User: Which surface of the target, a DUF2087 domain-containing protein from Unaquatrovirus, does this nanobody cover?

Target: MYQNKIYRVTFLIKQLLEFRVIKKSDWEVFDMSPEMDNKTIMRDIAEIKRLMKDIYGYELVYNRNENHYELR

Starting nanobody: QVQLQESGGGLVQAGGSLRLSCAASGNIFSFFYAGWYRQAPGKERELVASIPGGDFTNYADSVKGRFTISRDNAKNTVYLQMNSLKPEDTAVYYCAARVRLRGRRPPEPRYPKEYWGQGTQVTVSS

Backbone model:
């Protein structure tokens, strides 16, 4: 019963740094846990947003036209 | 460009095993992510297994313990070892991947392109 959070967040950050874009649908690709819900996704986004700003100085923002989050 | 080719499907008795392969060719630098999906008749396509990086793997509950996804980076190939097959595993199996392409990357954010194979039929008889 280990938690996949560290791996999930790491893979999401890996994609974000490579492509500068993530979508909510990416969560199910990187973690197929049946408990995955919107509350968890939004918490992860908040943590990733903090990390991107604190470590790299990047802003994670939602692009309404493309329905994804992107680094700016 | 990048092409994915599946192989290894076929007809097998319940309890049997099959190994699917998905070989990538074209302008690929490396896999970024790879996964196997399946679509049974009358059902939506579902993610069965993924290998998002290194040796870390994820599985749908319905196949956990029976299926193993792996990859061979030297061959740009992803595998799905399917053991203890059941009639409900009958489906067309597709591989999908996100890749790093050789060459210059665009400067703007963009969602990664996902490449798909044509699918391989797996049929499990009772």
């Amino acid at each position: 019963m280990y938690q996949n959070k560290i791996y999930r967040v790491t893979f999401l950050i890996k994609q974000l740094l490579e492509f500068r874009v993530i979508k909510k649908s990416d969560w199910e690709v990187f973690d197929m846990s049946p408990e995955m819900d919107n509350k968890t996704i939004m918490r992860d986004i908040a943590e990733i947003k903090r990390l991107m700003k604190d470590i790299y100085g990047y802003e994670l923002v939602y692009n309404r036209n493309e329905n994804h989050y992107e680094l700016r | 460009q990048v092409q994915l080719q599946e192989s290894g499907g076929g007809l097998v008795q319940a309890g049997g095993s099959l190994r699917l392969s998905c070989a990538a060719s074209g302008n690929i630098f490396s896999f970024f992510y790879a996964g196997w999906y399946r679509q049974a008749p009358g059902k939506e396509r579902e993610l069965v297994a993924s290998i998002p990086g290194g040796d870390f793997t994820n599985y749908a509950d319905s196949v956990k313990g029976r299926f193993t996804i792996s990859r061979d980076n030297a061959k740009n190939t992803v595998y799905l070892q399917m053991n203890s097959l059941k009639p409900e595993d009958t489906a067309v199996y597709y591989c999908a991947a996100r890749v790093r392409l050789r060459g210059r990357r665009p400067p703007e954010p963009r969602y990664p392109k996902e490449y798909w194979g044509q699918g391989t039929q797996v049929t499990v008889s009772s």

Model: It covers a largely helical patch of the target: hydrophobic Tyr7, Phe11, Phe19 and Val29, interspersed with polar Lys14, Gln15, Glu18 and Asp26. All structures and outcomes here are computed, not measured, with effects inferred by comparing modelled interfaces. Numbering is sequential along each chain. Every mutation is in the binder, and each mutant is built on and compared with the reference, the best design so far.

User: How would binding shift with glycine 53 to serine, phenylalanine 56 to glutamate and arginine 110 to phenylalanine?

Model: It is predicted to weaken, and no reliable pose emerges. In the reference, Phe56 in CDR2 rests against the target's Tyr7 and Phe11, so a charge may suit that aromatic patch poorly. Gly53 only grazes the target, and Arg110 bonds through its backbone.

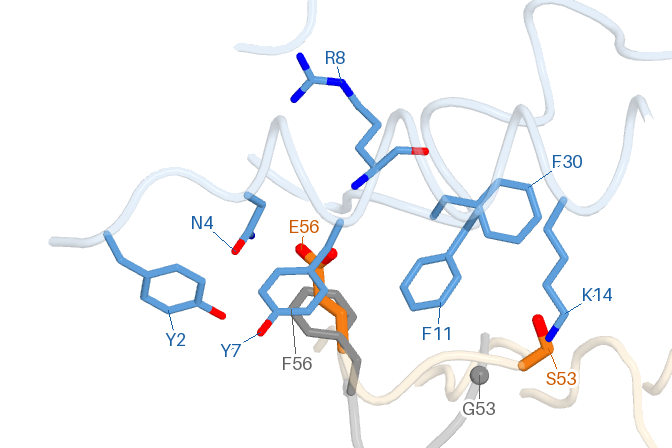
Glutamate 56 and serine 53 are overlaid on the earlier pose near the target's Tyr7 and Phe11, with old side chains gray, new ones orange and target residues blue. The close-ups each come from a single predicted structure, whose polar contacts are dashed; the discussion ignores those that don't recur across predictions.

User: Does the binder attach better after phenylalanine 32 to alanine, arginine 98 to lysine and glutamate 108 to valine?

Model: No, it is predicted to attach less well, with its placement uncertain. Phe32 in CDR1 lies against the target's Lys14, Gln15, Glu18 and Phe19, and alanine probably cannot fill that space. Lysine keeps the charge at 98, and Glu108 has little contact to lose.

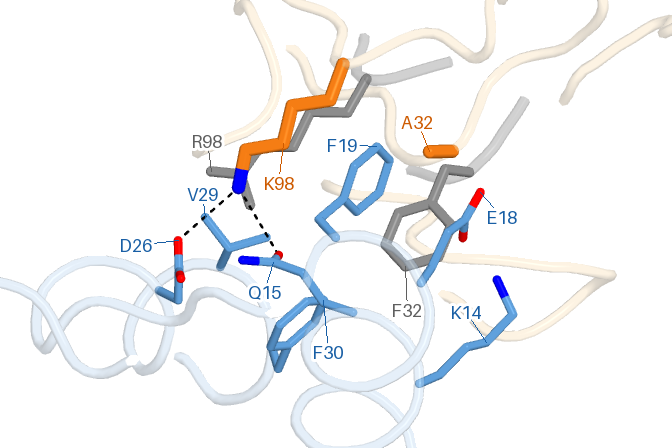
Phenylalanine 32 to alanine and arginine 98 to lysine are shown near the target's Gln15, Phe19 and Asp26.

User: What affinity change is expected from tyrosine 33 to phenylalanine, asparagine 58 to alanine and arginine 98 to lysine?

Model: A predicted increase, making this the reference. Phe33 still meets the target's Val29. Ala58 touches the target's Phe30 instead of hydrogen bonding to its backbone. Lys98 in CDR3 keeps the salt bridge to the target's Asp26 but drops the hydrogen bond to Gln15. These contacts do not clearly explain the gain.

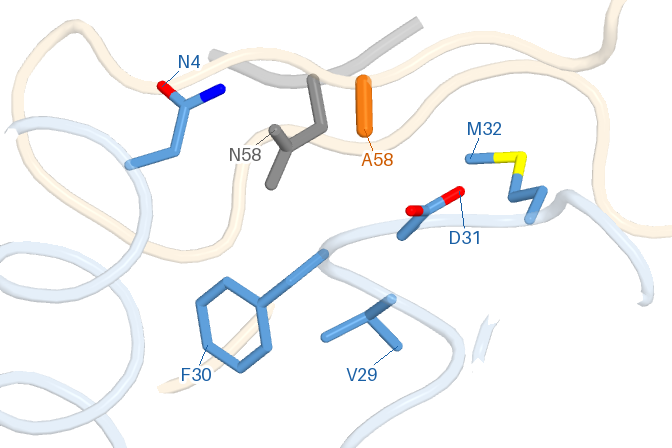
Asparagine 58 to alanine is shown beside the target's Phe30 and Met32.

User: Would you expect glycine 53 to phenylalanine, alanine 58 to methionine and glutamate 108 to proline to help engagement?

Model: No, they should hinder it greatly, and the model finds no dependable arrangement. Two small CDR2 residues near the target's Phe11 and Phe30 grow at once, while proline constrains a stretch of CDR3 whose backbone bonds to the target's Arg20. Any of these could contribute.

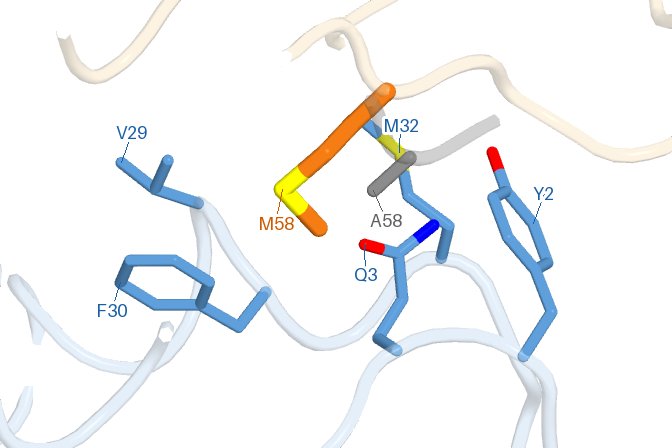
Alanine 58 to methionine is shown near the target's Val29, Phe30 and Met32.

User: Would proline 52 to isoleucine, alanine 58 to methionine and glutamate 108 to proline bind less well than the reference?

Model: No, about as well in the prediction, so the reference stays. The pose shifts: position 52 leaves the target's Val29 and Phe30 for Tyr7, Thr10, Phe11 and Lys14, and Met58 reaches the target's Asn4 and Tyr7. Pro108 trades its hydrogen bond for contact with the target's Phe19 and Arg20. Gains and losses seem to cancel.

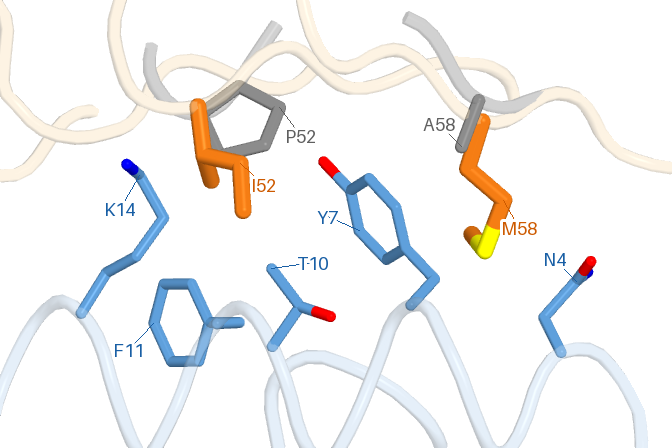
Proline 52 to isoleucine and alanine 58 to methionine appear near the target's Tyr7 and Phe11, with the old binder overlaid on the new pose.

User: Do phenylalanine 33 to tyrosine, proline 52 to isoleucine and glutamate 108 to proline help or hurt?

Model: They hurt badly in the prediction, leaving the pose unresolved. In the reference, Phe33 and Pro52 both touch the target's Val29. Yet each new residue has already appeared in a design with a settled pose, which suggests the combination is at fault.

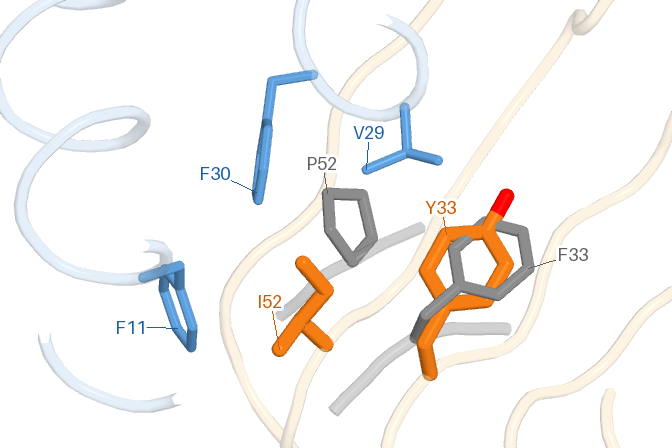
Proline 52 to isoleucine and phenylalanine 33 to tyrosine are shown by the target's Phe11, Val29 and Phe30.

User: How would binding shift with phenylalanine 32 to aspartate, proline 109 to tryptophan and proline 112 to histidine?

Model: It would likely weaken sharply, with no trustworthy placement. Aspartate replaces a well-engaged ring with a negative charge near the target's Glu18. The binder also loses prolines that lean on the target's Arg20, Gln15 and Phe19 and may hold CDR3 in shape.

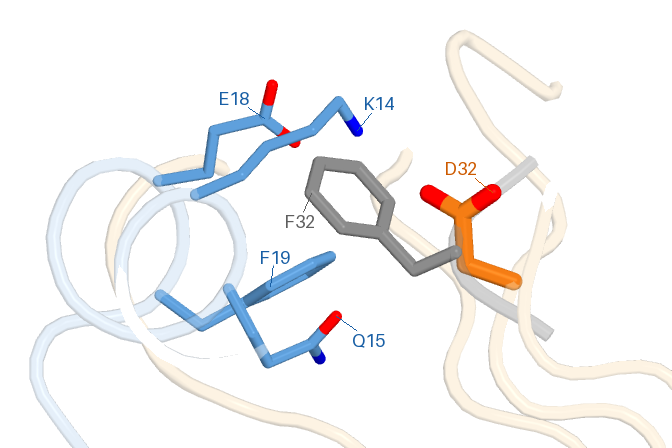
Phenylalanine 32 to aspartate is shown among the target's Lys14, Gln15, Glu18 and Phe19.

User: Is attachment better after tyrosine 59 to asparagine, proline 107 to serine and tyrosine 111 to glycine?

Model: No, it is predicted to be far poorer, and the pose is uncertain. Tyr111 is the main suspect, since it covers the target's Val21, Lys23 and Asp26 and hydrogen bonds to the last. Glycine offers neither ring nor hydroxyl. Tyr59 and Pro107 make only marginal or backbone contacts.

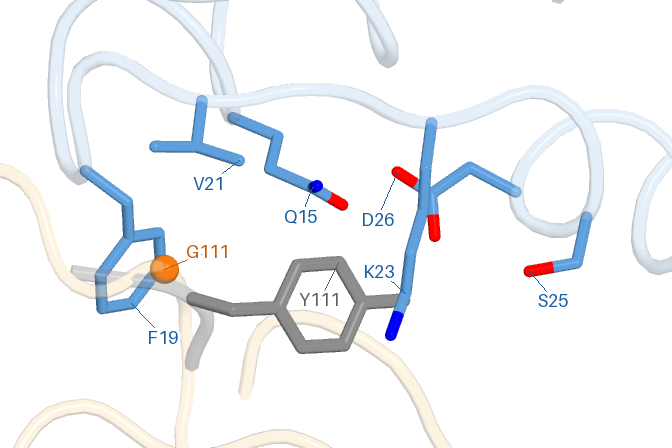
Tyrosine 111 to glycine is shown against the target's Val21, Lys23 and Asp26.

User: What is the expected affinity change for glycine 54 to lysine, arginine 105 to asparagine and proline 106 to asparagine?

Model: A predicted decrease. None of the new residues keeps a lasting contact. Gly54 and Pro106 only brush the target in the reference, but Arg105 forms a salt bridge with the target's Glu18, which neutral asparagine cannot replace.

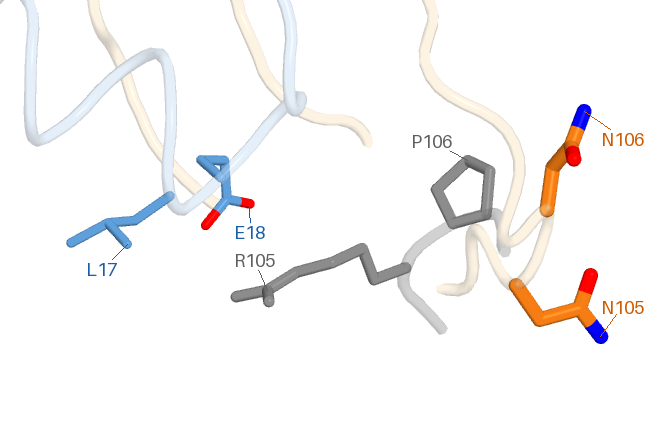
Arginine 105 and proline 106, each changed to asparagine, are shown near the target's Leu17 and Glu18.

User: Should phenylalanine 32 to asparagine, glycine 53 to tryptophan and arginine 110 to tryptophan help the binder engage?

Model: No, engagement should suffer greatly, and the model cannot place the binder reliably. Small, polar asparagine probably forfeits the broad contact of Phe32 around the target's Gln15 and Phe19. The bulky tryptophans, at positions near the target's Phe11 and Phe19, may also matter.

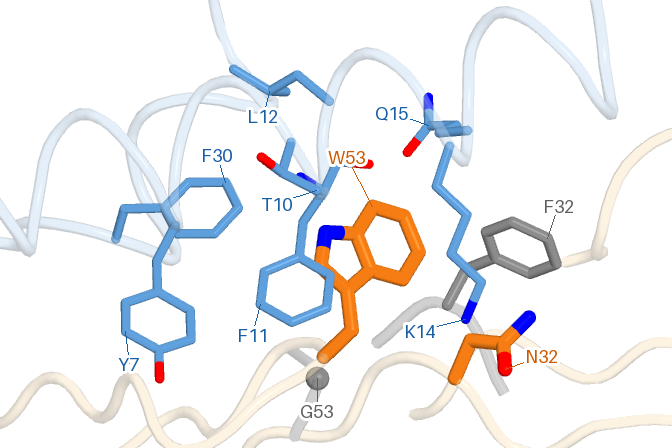
Asparagine 32 and tryptophan 53 are overlaid on the earlier pose near the target's Phe11, Lys14 and Gln15.

User: Would phenylalanine 33 to tyrosine, alanine 58 to methionine and glutamate 114 to leucine bind less well than the reference?

Model: No, this mutant is predicted to bind far better and becomes the reference. Tyr33 touches the target's Phe30 as well as Val29, and Met58 moves from the target's Phe30 to Met32. Leu114 grazes the target's Val29, where glutamate has no steady contact. The binder's Pro52 and Phe56 also regain the target's Phe11. Broader hydrophobic contact plausibly helps, though no mutation is isolated.

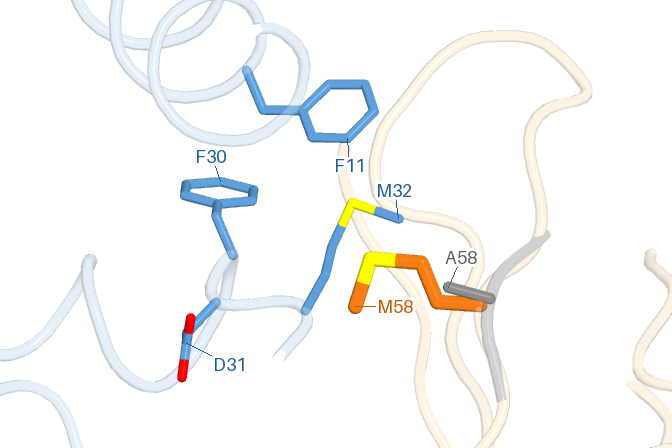
Alanine 58 to methionine appears near the target's Phe30 and Met32, with the old binder overlaid on the new pose.

User: Do tyrosine 33 to phenylalanine, arginine 100 to glycine and proline 109 to glycine help or hurt?

Model: They are predicted to hurt severely, with no settled pose. Glycine cannot maintain the salt bridge from Arg100 to the target's Glu18, or the contact of Pro109 with the target's Arg20 and Glu70. Two glycines may also loosen CDR3, whereas Phe33 is tolerated in an earlier reference.

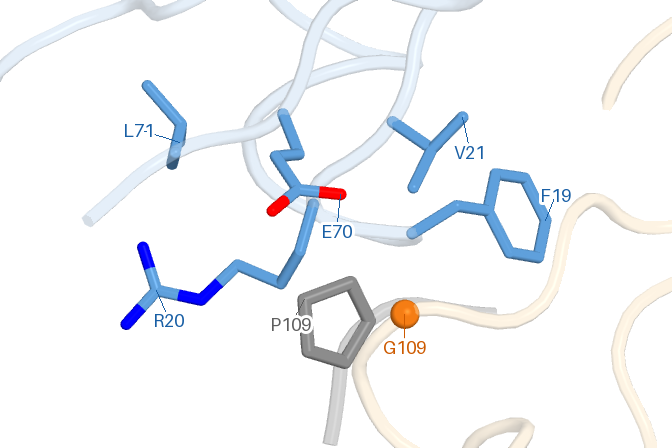
Proline 109 to glycine is shown near the target's Arg20 and Glu70.

User: How would binding shift with glycine 53 to alanine, valine 99 to aspartate and proline 107 to isoleucine?

Model: It would probably weaken a great deal. Ala53 gains firmer contact with the target's Lys14, and Ile107 bonds through its backbone to the target's Arg20, so the contacts hardly explain the drop. One possibility is that Asp99 brings an unwelcome charge near the target's Phe19.

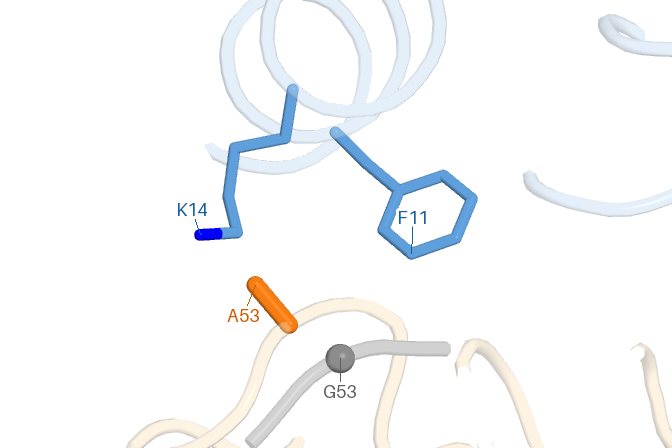
Glycine 53 to alanine is shown beside the target's Phe11 and Lys14.

User: Does the binder attach better after tyrosine 33 to phenylalanine, threonine 57 to arginine and methionine 58 to alanine?

Model: No, less well in the prediction. Position 33 loses the target's Phe30, position 58 swaps the target's Met32 for Phe30, and position 57 stays out of steady contact. This suggests that Tyr33, Met58 or both contribute to the earlier gain.

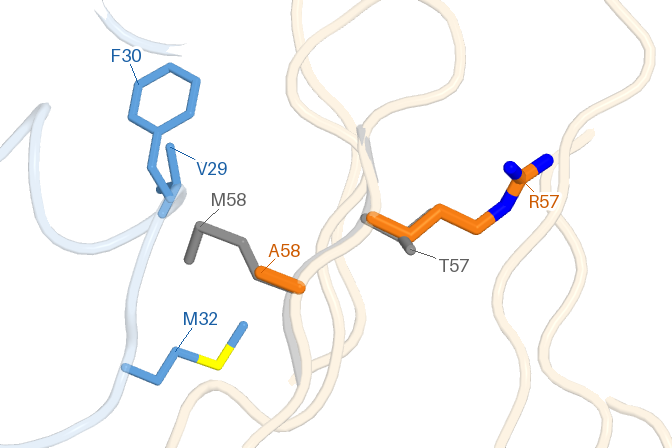
Methionine 58 to alanine and threonine 57 to arginine appear near the target's Phe30 and Met32, with the old binder overlaid on the new pose.

User: What affinity change is expected from phenylalanine 29 to serine, glycine 53 to phenylalanine and glutamate 108 to proline?

Model: A predicted increase, so this becomes the reference. The pose shifts, and Phe53 settles against the target's Tyr7, Thr10, Phe11 and Lys14, a patch glycine only skims. Positions 29 and 108 have no steady contact before or after. The new ring is the likeliest contributor, but it also appears in a much poorer mutant, so its value seems to depend on the surrounding sequence.

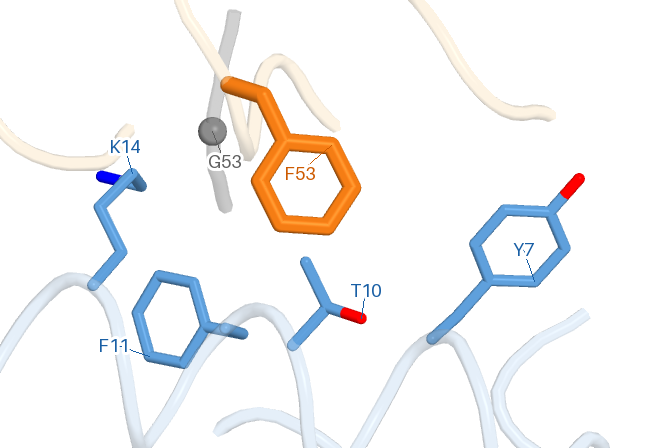
Glycine 53 to phenylalanine is shown against the target's Tyr7, Thr10, Phe11 and Lys14.

User: Would you expect lysine 98 to arginine, tyrosine 111 to arginine and proline 112 to valine to help engagement?

Model: No, they should hinder it severely, leaving no credible pose. Arg111 replaces the ring with a positive charge near the target's Lys23, and Val112 may disturb the fit against the target's Gln15 and Phe19. Arg98 seems less suspect, since it pairs with the target's Asp26 in the starting design.

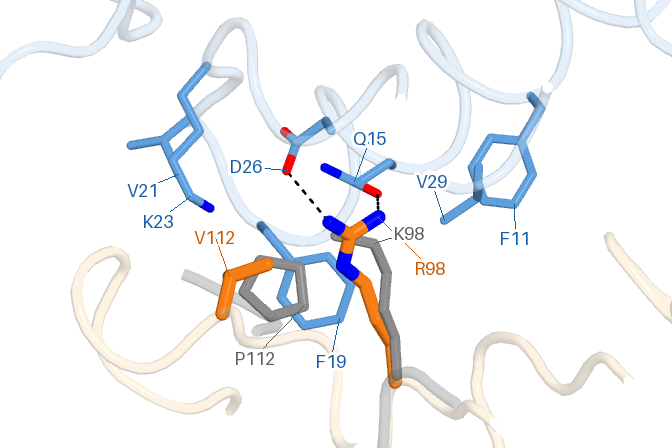
Lysine 98 to arginine and proline 112 to valine are shown near the target's Gln15, Phe19 and Asp26.

User: Which design is best overall?

Model: The one carrying Ser29, Phe53, Met58, Lys98, Pro108 and Leu114, with Tyr33 restored. It is predicted to bind far better than the start, with a confidently modelled interface.

Final nanobody: QVQLQESGGGLVQAGGSLRLSCAASGNISSFFYAGWYRQAPGKERELVASIPFGDFTMYADSVKGRFTISRDNAKNTVYLQMNSLKPEDTAVYYCAAKVRLRGRRPPPPRYPKLYWGQGTQVTVSS

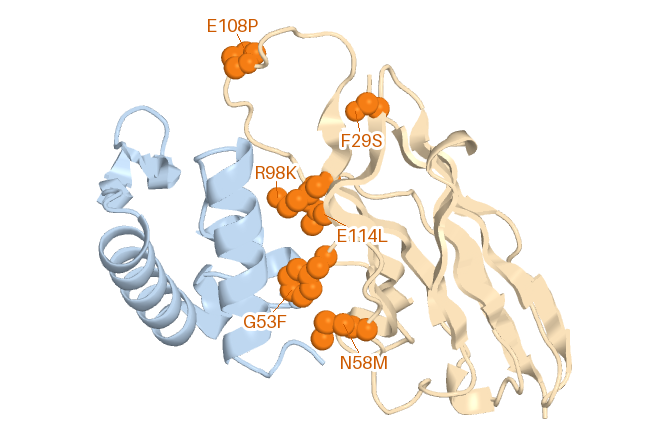
The final complex shows the target in pale blue and the binder in pale orange, with side chains that differ from the start as orange spheres.

User: What does this target want from a binder?

Model: The predictions favor aromatic and hydrophobic cover of the target's helical patch. The binder's Phe32 spans the target's Phe11 through Phe19, while Tyr33 meets the target's Phe11 and Val29. Phe53, Phe56 and Met58 gather around the target's Tyr7, and Leu114 lies against the target's Glu28 and Val29.

In CDR3, they favor positive side chains at 98 and 100, facing the target's Asp26 and Glu18. They also favor the ring and hydroxyl of Tyr111 at the target's Val21, Lys23 and Asp26, and compact Pro112 against the target's Gln15 and Phe19.

They disfavor small or polar residues at binder position 32, losing the ring at 111, acidic residues at 56 or 99, and stripping CDR3 of arginines that pair with the target's Glu18. Because mutations come in groups, each preference remains an inference.